Biochemist: The target is a tetratricopeptide repeat-containing protein from Cytophagales: MSDTTNTRKESLLQYIKEDPQAPFNYYALALEYLKEDKEDDALKYFNILLEQHPDYLPTYYHAAALYTEYNMLEEARHTYEKGVDLAYKQQDFHARRELQNAFQNFLFEHDLE

The starting nanobody, numbered sequentially like the target, is: QLQLVESGGGLVQAGGSMRLSCAASGSIDGKVMGWHRQAPGKQRELVAAIIGGNTIYDDSVKGRFTISRDNTKNTVYLQMNSLKVEDTAVYYCARLRARRGEGDYWGQGTQVTVSS

Predicted starting complex, target first:
């Protein structure tokens, strides 16, 4: 388990060095860290995606959820809003619905409007 | 167990500058670190956070405050410029963790008082 997981992370880090403009590698690495409950590392790579690849839609759900786990509620709200808007612009109706549902649950759980 | 100790607070006139330091008892490399503040009668609020090489700021301090870290000294800094009376608060250094307060680590705080 640990050897396979470390090898995948090592490969993704190498892929990032070889192609730093490919958002998938950052996203996949962040997901590997989430599987290991290493939220700090996961958030680092989702933040890179938000800053350097703002049109990479898969980032938004995960980044907003992590901000919420860190009690960074203003940041979570802005991330949900931007994700919903991006999903609309990309005509990704499934992602938009998922993001809208998560956003509404977020607002309800934290008494926000 | 990580311990955090803030320093650098005190009294400053509006428009002035002040630098806060937060010494950690262990490595902060790769950790989400932040500064929070609590003004009298208000809830504690996030001022700034540093996540790897990236930074996040509350809108009220953007352009005036800068968070940074020195991982070799296990120290986080908050440079505060163009200070306003409304910045008066106790400032807390924090190691922020996911999963709802399961061991966020906080310093004891340092008072910053901005006089007009």
């Amino acid at each position: 388990m640990s050897d396979t997981t470390n090898t995948r992370k090592e490969s993704l880090l190498q892929y990032i060095k070889e192609d730093p403009q490919a958002p998938f590698n950052y996203y996949a690495l962040a997901l590997e860290y989430l599987k290991e409950d290493k939220e700090d590392d996961a958030l680092k790579y989702f933040n890179i995606l938000l800053e350097q690849h703002p049109d990479y839609l898969p980032t938004y759900y995960h980044a907003a959820a992590l901000y919420t786990e860190y009690n960074m509620l203003e940041e979570a709200r802005h991330t949900y809003e931007k994700g919903v808007d991006l999903a609309y612009k990309q005509q990704d109706f499934h992602a938009r619905r998922e993001l809208q549902n998560a956003f509404q649950n977020f607002l309800f759980e934290h008494d926000l409007e | 167990q990580l311990q955090l100790v803030e320093s650098g607070g005190g009294l400053v006139q509006a428009g002035g500058s002040m630098r806060l330091s937060c010494a950690a008892s262990g490595s902060i490399d790769g950790k989400v670190m932040g500064w929070h503040r609590q003004a009298p009668g208000k809830q504690r609020e996030l001022v700034a956070a540093i996540i790897g090489g990236n930074t996040i700021y509350d809108d009220s301090v953007k352009g005036r405050f800068t968070i940074s870290r020195d991982n070799t000294k296990n120290t986080v800094y908050l440079q505060m410029n163009s200070l306003k009376v409304e910045d008066t608060a106790v400032y807390y250094c924090a190691r922020l963790r996911a999963r709802r307060g399961e061991g966020d680590y906080w310093g004891q705080g340092t008072q910053v008082t901005v006089s007009s």

Structural biologist: Every structure and binding outcome here comes from prediction, not measurement.

Biochemist: What does R100S do in the binder's CDR3 loop?

Structural biologist: The predicted effect is strongly negative. R100 forms a salt bridge with target E69, and with serine the binder has no reliable placement. A short, neutral side chain probably cannot replace that charge pairing.

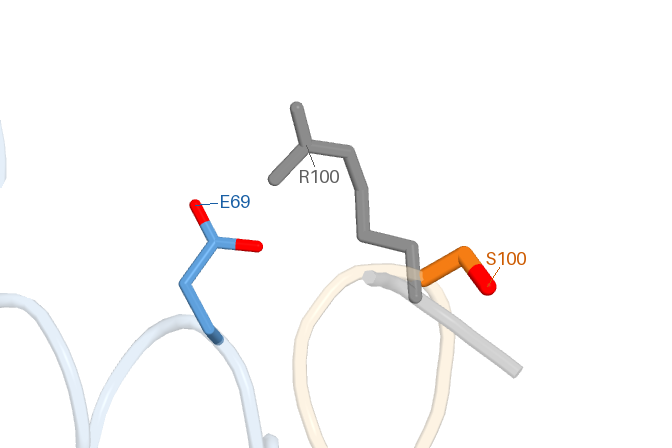
R100S overlaid on the earlier pose, with the old side chain gray, the new one orange and target E69 blue. In every panel, a dashed line is a polar contact in that particular model; a bond that most other predictions lack is treated as absent in the text.

Biochemist: How about I51E, R95Y, A98I and R100N together?

Structural biologist: This design badly underperforms the start in silico. Originally, I51 rests against target L43 and K44, A98 meets target E39, E69 and Y70, and the arginines pair with target D40 and E69. No convincing complex remains. Removing both salt bridges may contribute, but the mutations cannot be separated.

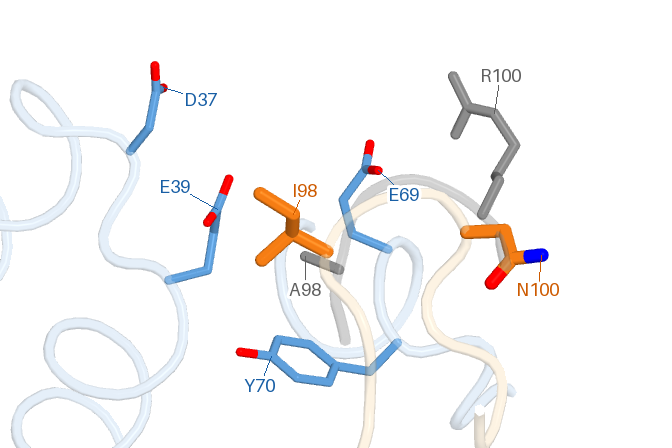
A98I and R100N overlaid on the earlier pose, near target D37, E39, E69 and Y70.

Biochemist: And N54F, in CDR2?

Structural biologist: Predicted binding is stronger, making this the running best. Asparagine only grazes target K44, N47, I48 and E51, whereas phenylalanine settles against N47, perhaps because its ring offers a broader surface. Binder R99 and R100 also gain hydrogen bonds from their backbones to that of target E69.

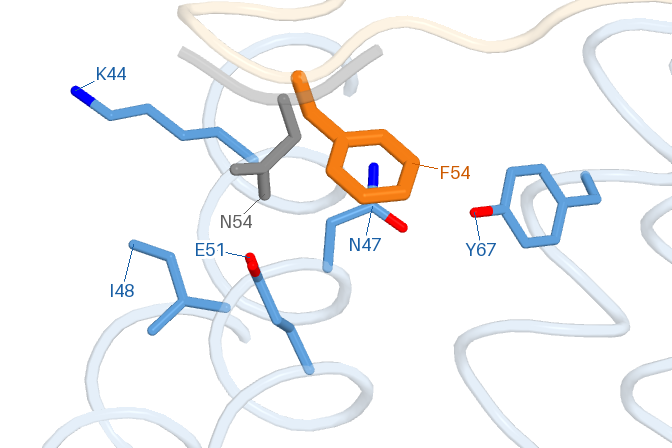
N54F beside target K44, N47, I48 and E51.

Biochemist: What does adding G52S do?

Structural biologist: The predicted effect is positive, so it joins N54F in the running best. Glycine has no consistent contact, but serine leans on target K44. Binder F54 now reaches target I48 too, and R100 pairs with target E69 again, suggesting a better seated interface.

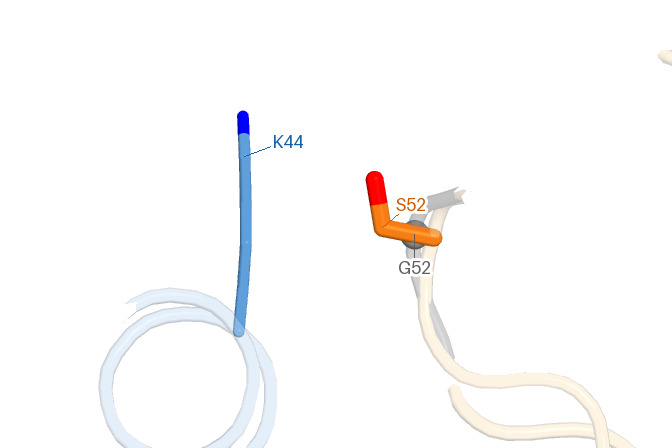
G52S beside target K44.

Biochemist: What about A98P, in CDR3?

Structural biologist: Predicted binding is weaker. Proline keeps alanine's contacts with target E39, E69 and Y70, but binder R100 loses its packing against target E69 and its salt bridges to E69 and E109. Proline's restricted backbone may redirect the loop.

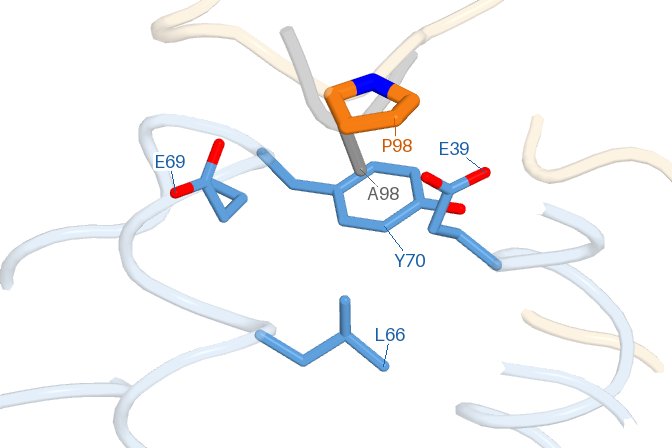
A98P among target E39, E69 and Y70.

Biochemist: What happens with D58R?

Structural biologist: The predicted effect is large and negative. Binder D58 lies near target E74, so reversing its charge might seem to relieve repulsion, yet the binder's placement becomes uncertain. The contacts don't explain this.

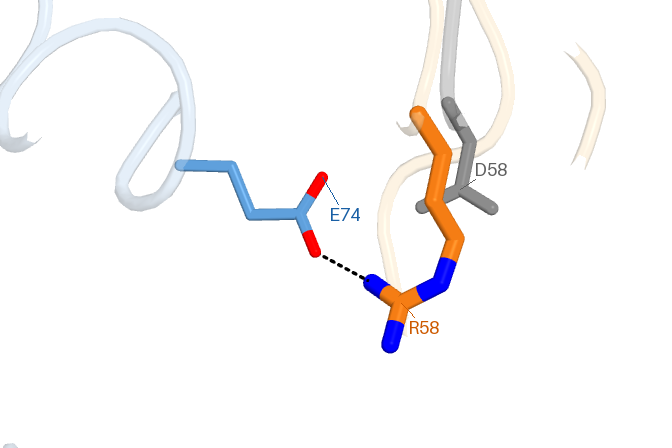
D58R with target E74.

Biochemist: How does R99Y fare?

Structural biologist: It underperforms the running best by a wide margin in silico. R99 shares a backbone hydrogen bond with target E69. Tyrosine could keep that in principle, but no dependable complex emerges. Positive charge may matter beside this acidic patch.

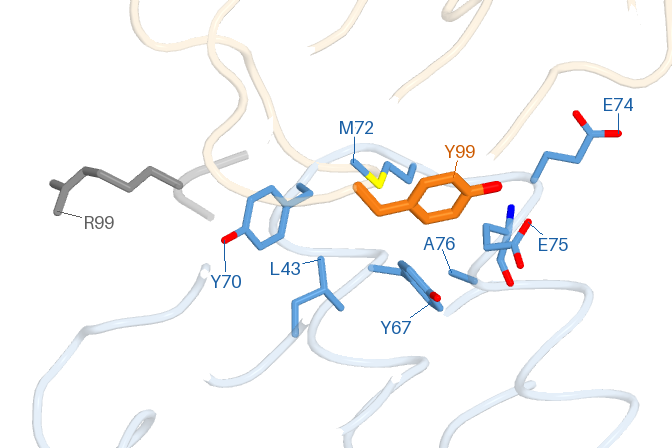
R99Y overlaid on the earlier pose, with target Y67, Y70, M72 and E75.

Biochemist: And A98Y?

Structural biologist: Predicted binding is much weaker. Alanine fits against target E39, E69 and Y70, while the tyrosine design finds no clear fit. The site probably lacks room for an aromatic ring.

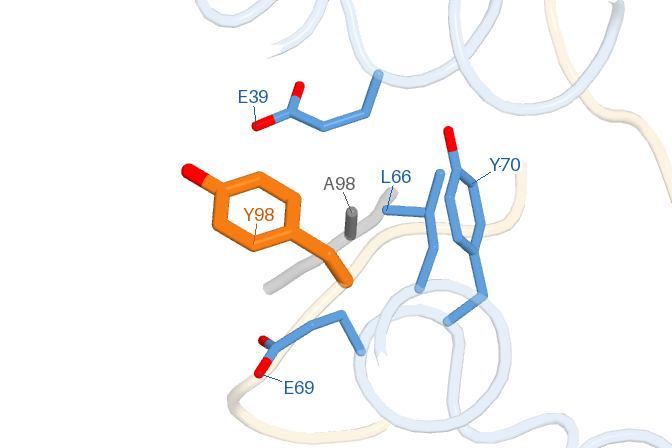
A98Y overlaid on the earlier pose, near target E39, E69 and Y70.

Biochemist: What comes of combining S52D, I56Y, R95E and A98W?

Structural biologist: The predicted effect is heavily negative. Beforehand, S52 touches target K44, I56 lies on target Y67 and E75, R95 pairs with target D40, and A98 nestles by target Y70. Afterwards, the docking is unresolved. An acid facing D40 and bulk at binder position 98 are plausible causes, though neither is isolated.

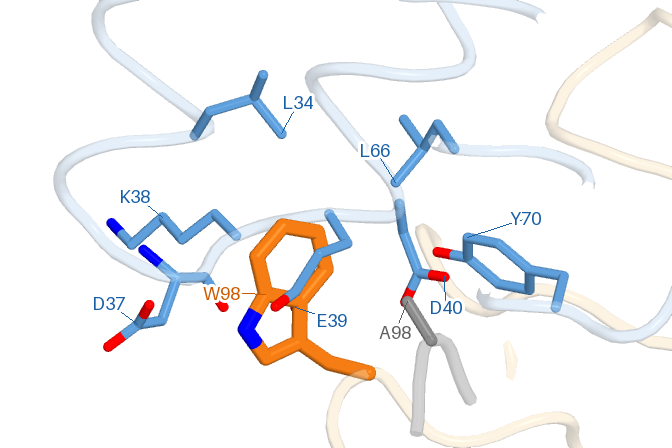
A98W overlaid on the earlier pose, near target E39, D40 and Y70.

Biochemist: What does R100Q do?

Structural biologist: Predicted binding is far weaker. R100 forms salt bridges with target E69 and E109, plus hydrogen bonds through its backbone to target E69 and N71. Glutamine merely brushes E69. Like the serine result, this suggests that polarity cannot substitute for arginine's charge and reach.

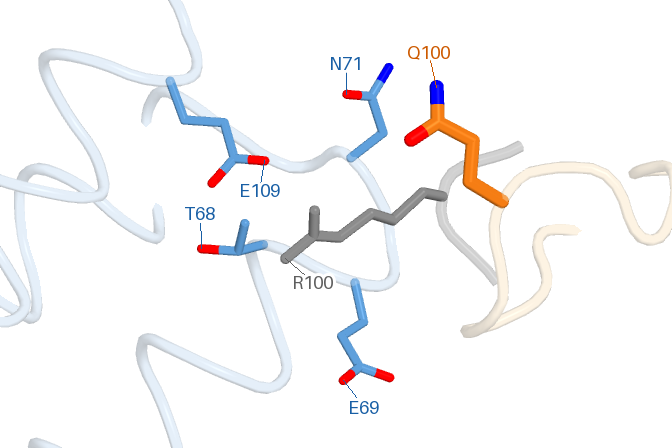
R100Q near target E69, N71 and E109.

Biochemist: And G53E, in CDR2?

Structural biologist: It greatly underperforms in silico. G53 has no regular partner on the target, yet the glutamate design cannot be placed reliably. The contacts offer no explanation.

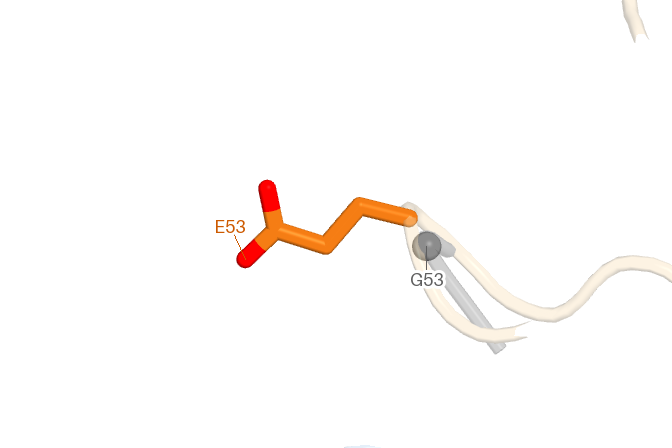
G53E, with no target residue close enough to draw.

Biochemist: How about F54R?

Structural biologist: The predicted effect is negative. Phenylalanine covers target N47, I48 and E51. Arginine keeps only N47 of these and adds a salt bridge to target E75, while binder R100 loses packing against target E69. The new charge pair apparently does not repay the lost packing.

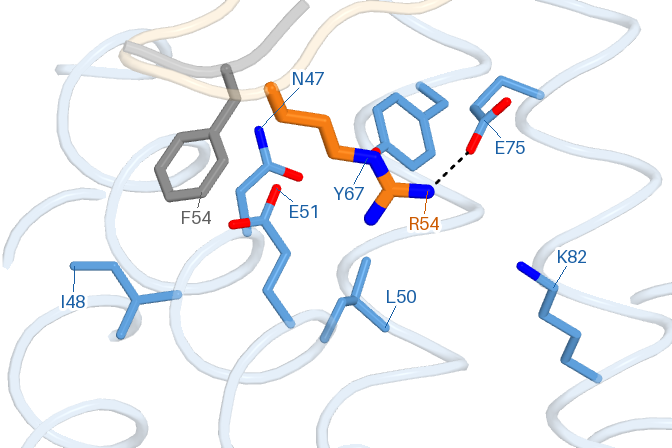
F54R near target N47, I48, E51 and E75.

Biochemist: What happens with I56M?

Structural biologist: Predicted binding is much weaker. Isoleucine sits against target Y67 and E75, and methionine leaves the binding mode undefined. Both are hydrophobic, so isoleucine's stiffer, branched shape may be what counts.

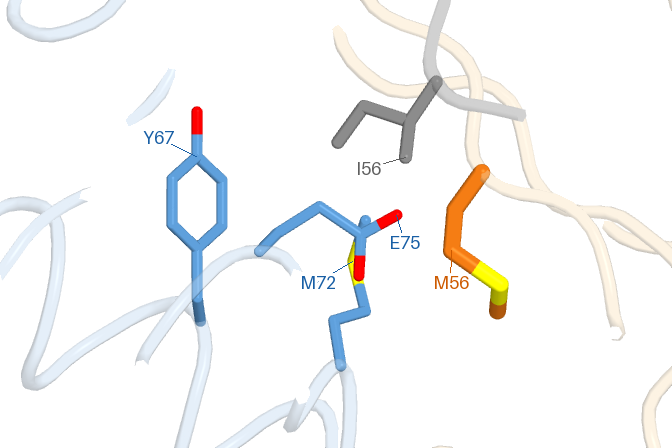
I56M with target Y67, M72 and E75.

Biochemist: And I51G, S52N, F54R and A98V together?

Structural biologist: The design severely underperforms in silico. The original CDR2 residues cover target L43, K44, N47, I48 and E51, and A98 adjoins target Y70; the replacements yield no trustworthy arrangement. F54R alone costs less, so the other mutations probably add to the damage.

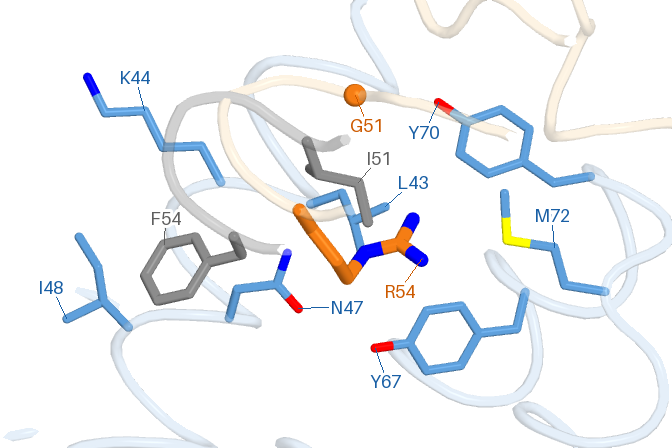
F54R and I51G with target L43, K44, N47 and I48.

Biochemist: What does F54L do?

Structural biologist: The predicted effect is sharply negative. The ring's contacts with target N47, I48 and E51 give way to an uncertain complex. Since phenylalanine also beats asparagine and arginine, a flat aromatic face seems more useful here than hydrophobicity alone.

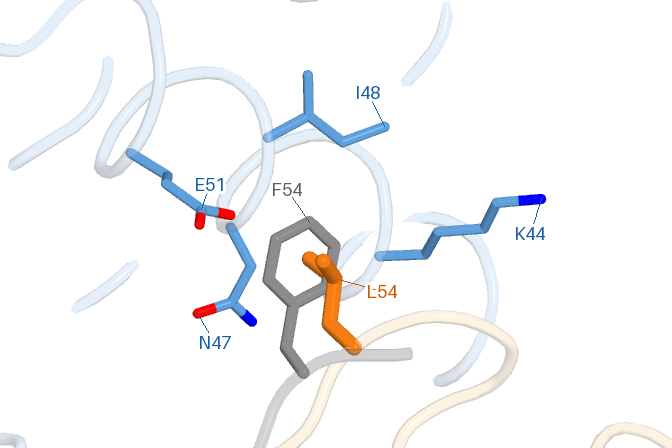
F54L with target K44, N47, I48 and E51.

Biochemist: What comes of combining G53E, A98P, G101R and D104N?

Structural biologist: It outperforms the running best in silico, and all four mutations carry forward. Where G101 skims target E69 and N71, R101 forms a salt bridge with target E39 and a hydrogen bond to the backbone of target D37. P98 keeps alanine's contacts, and binder positions 53 and 104 still lack steady partners. Binder R99 gains salt bridges to target E69 and E109, although R100 loses its packing and backbone bond with E69, and binder L46 leaves target M72.

G53E and A98P each hurt alone, so context evidently matters. R101 suits this acidic surface, and D104N removes a negative charge, but no single mutation can take the credit.

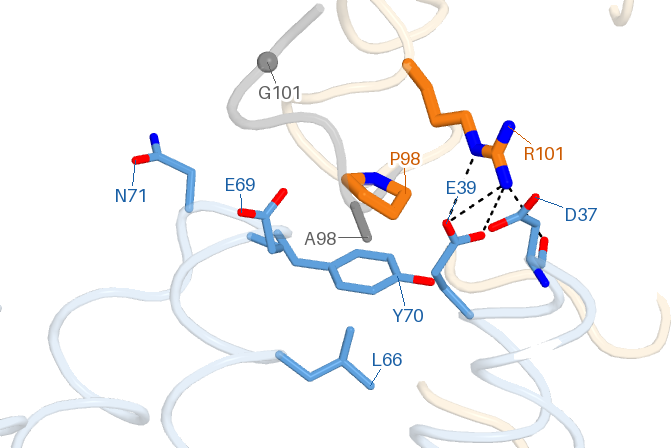
A98P and G101R near target D37, E39, E69 and Y70.

Biochemist: How does I51V fare on that background?

Structural biologist: Predicted binding is about the same, so the running best keeps isoleucine. Both side chains touch target L43, and binder D59 gains a contact with target E74. Isoleucine's extra carbon looks dispensable.

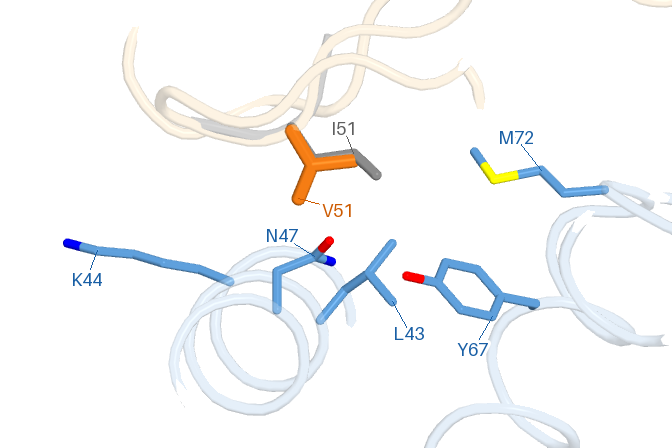
I51V near target L43, K44 and Y67.

Biochemist: And R101K?

Structural biologist: The predicted effect is neutral, and arginine stays. Lysine preserves both the salt bridge to target E39 and the hydrogen bond to the backbone of target D37, suggesting that either long, positive side chain serves.

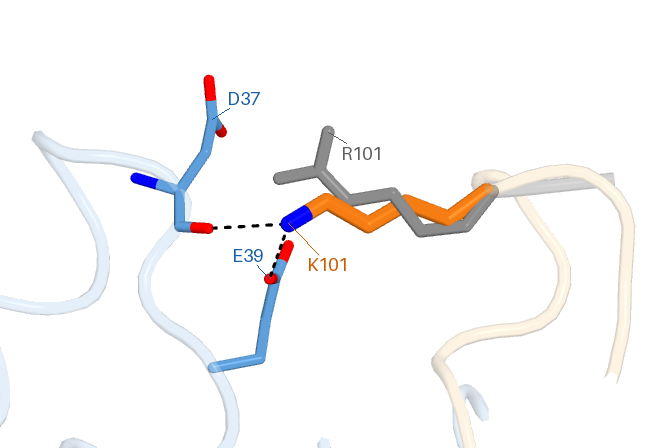
R101K beside target D37 and E39.

Biochemist: What about G30N, in CDR1?

Structural biologist: It roughly ties the running best in silico and is not kept. Glycine lightly touches target D40, and asparagine only skirts D40 and D41, probably too faintly to matter.

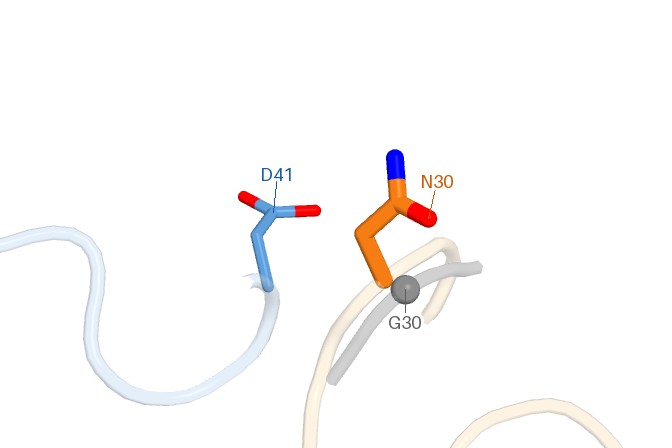
G30N beside target D41.

Biochemist: Which design is best overall?

Structural biologist: The one carrying G52S, G53E, N54F, A98P, G101R and D104N. It far outperforms the start in silico, with a confidently predicted interface: QLQLVESGGGLVQAGGSMRLSCAASGSIDGKVMGWHRQAPGKQRELVAAIISEFTIYDDSVKGRFTISRDNTKNTVYLQMNSLKVEDTAVYYCARLRPRRREGNYWGQGTQVTVSS

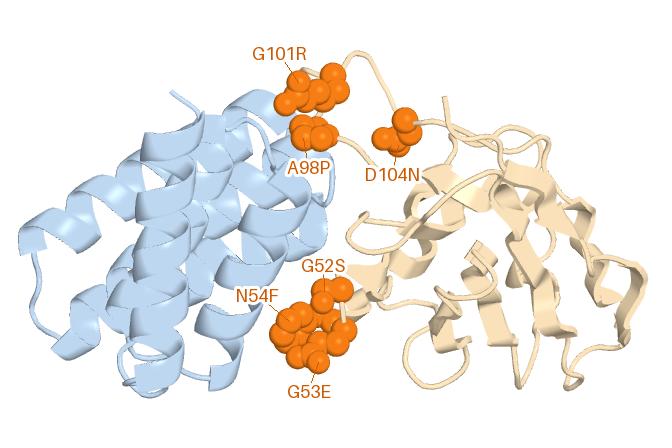
The final complex, with the target pale blue, the binder pale orange and side chains that differ from the start as orange spheres.

Biochemist: So what does this target want from a binder?

Structural biologist: The predictions favor long, positive CDR3 side chains facing the target's acids. Binder R95 pairs with target D40, R99 with target E69 and E109, and R100 and R101 with target E39; lysine also serves at 101. Binder position 98 suits a compact residue against target Y70: alanine, or proline alongside its accompanying mutations. In CDR1, V32 rests on target D40 and Y70.

In CDR2, the predictions favor shape-matched packing: isoleucine or valine at 51 on target L43, serine at 52 on target K44, phenylalanine at 54 across target N47, I48 and E51, and isoleucine at 56 on target Y67 and E75.

They disfavor neutral replacements for binder R99 or R100, aromatic bulk at 98, leucine or arginine at 54, methionine at 56, and G53E or A98P alone. Positive charge seems to need the right location, since D58R and F54R both weaken predicted binding despite nearby target acids.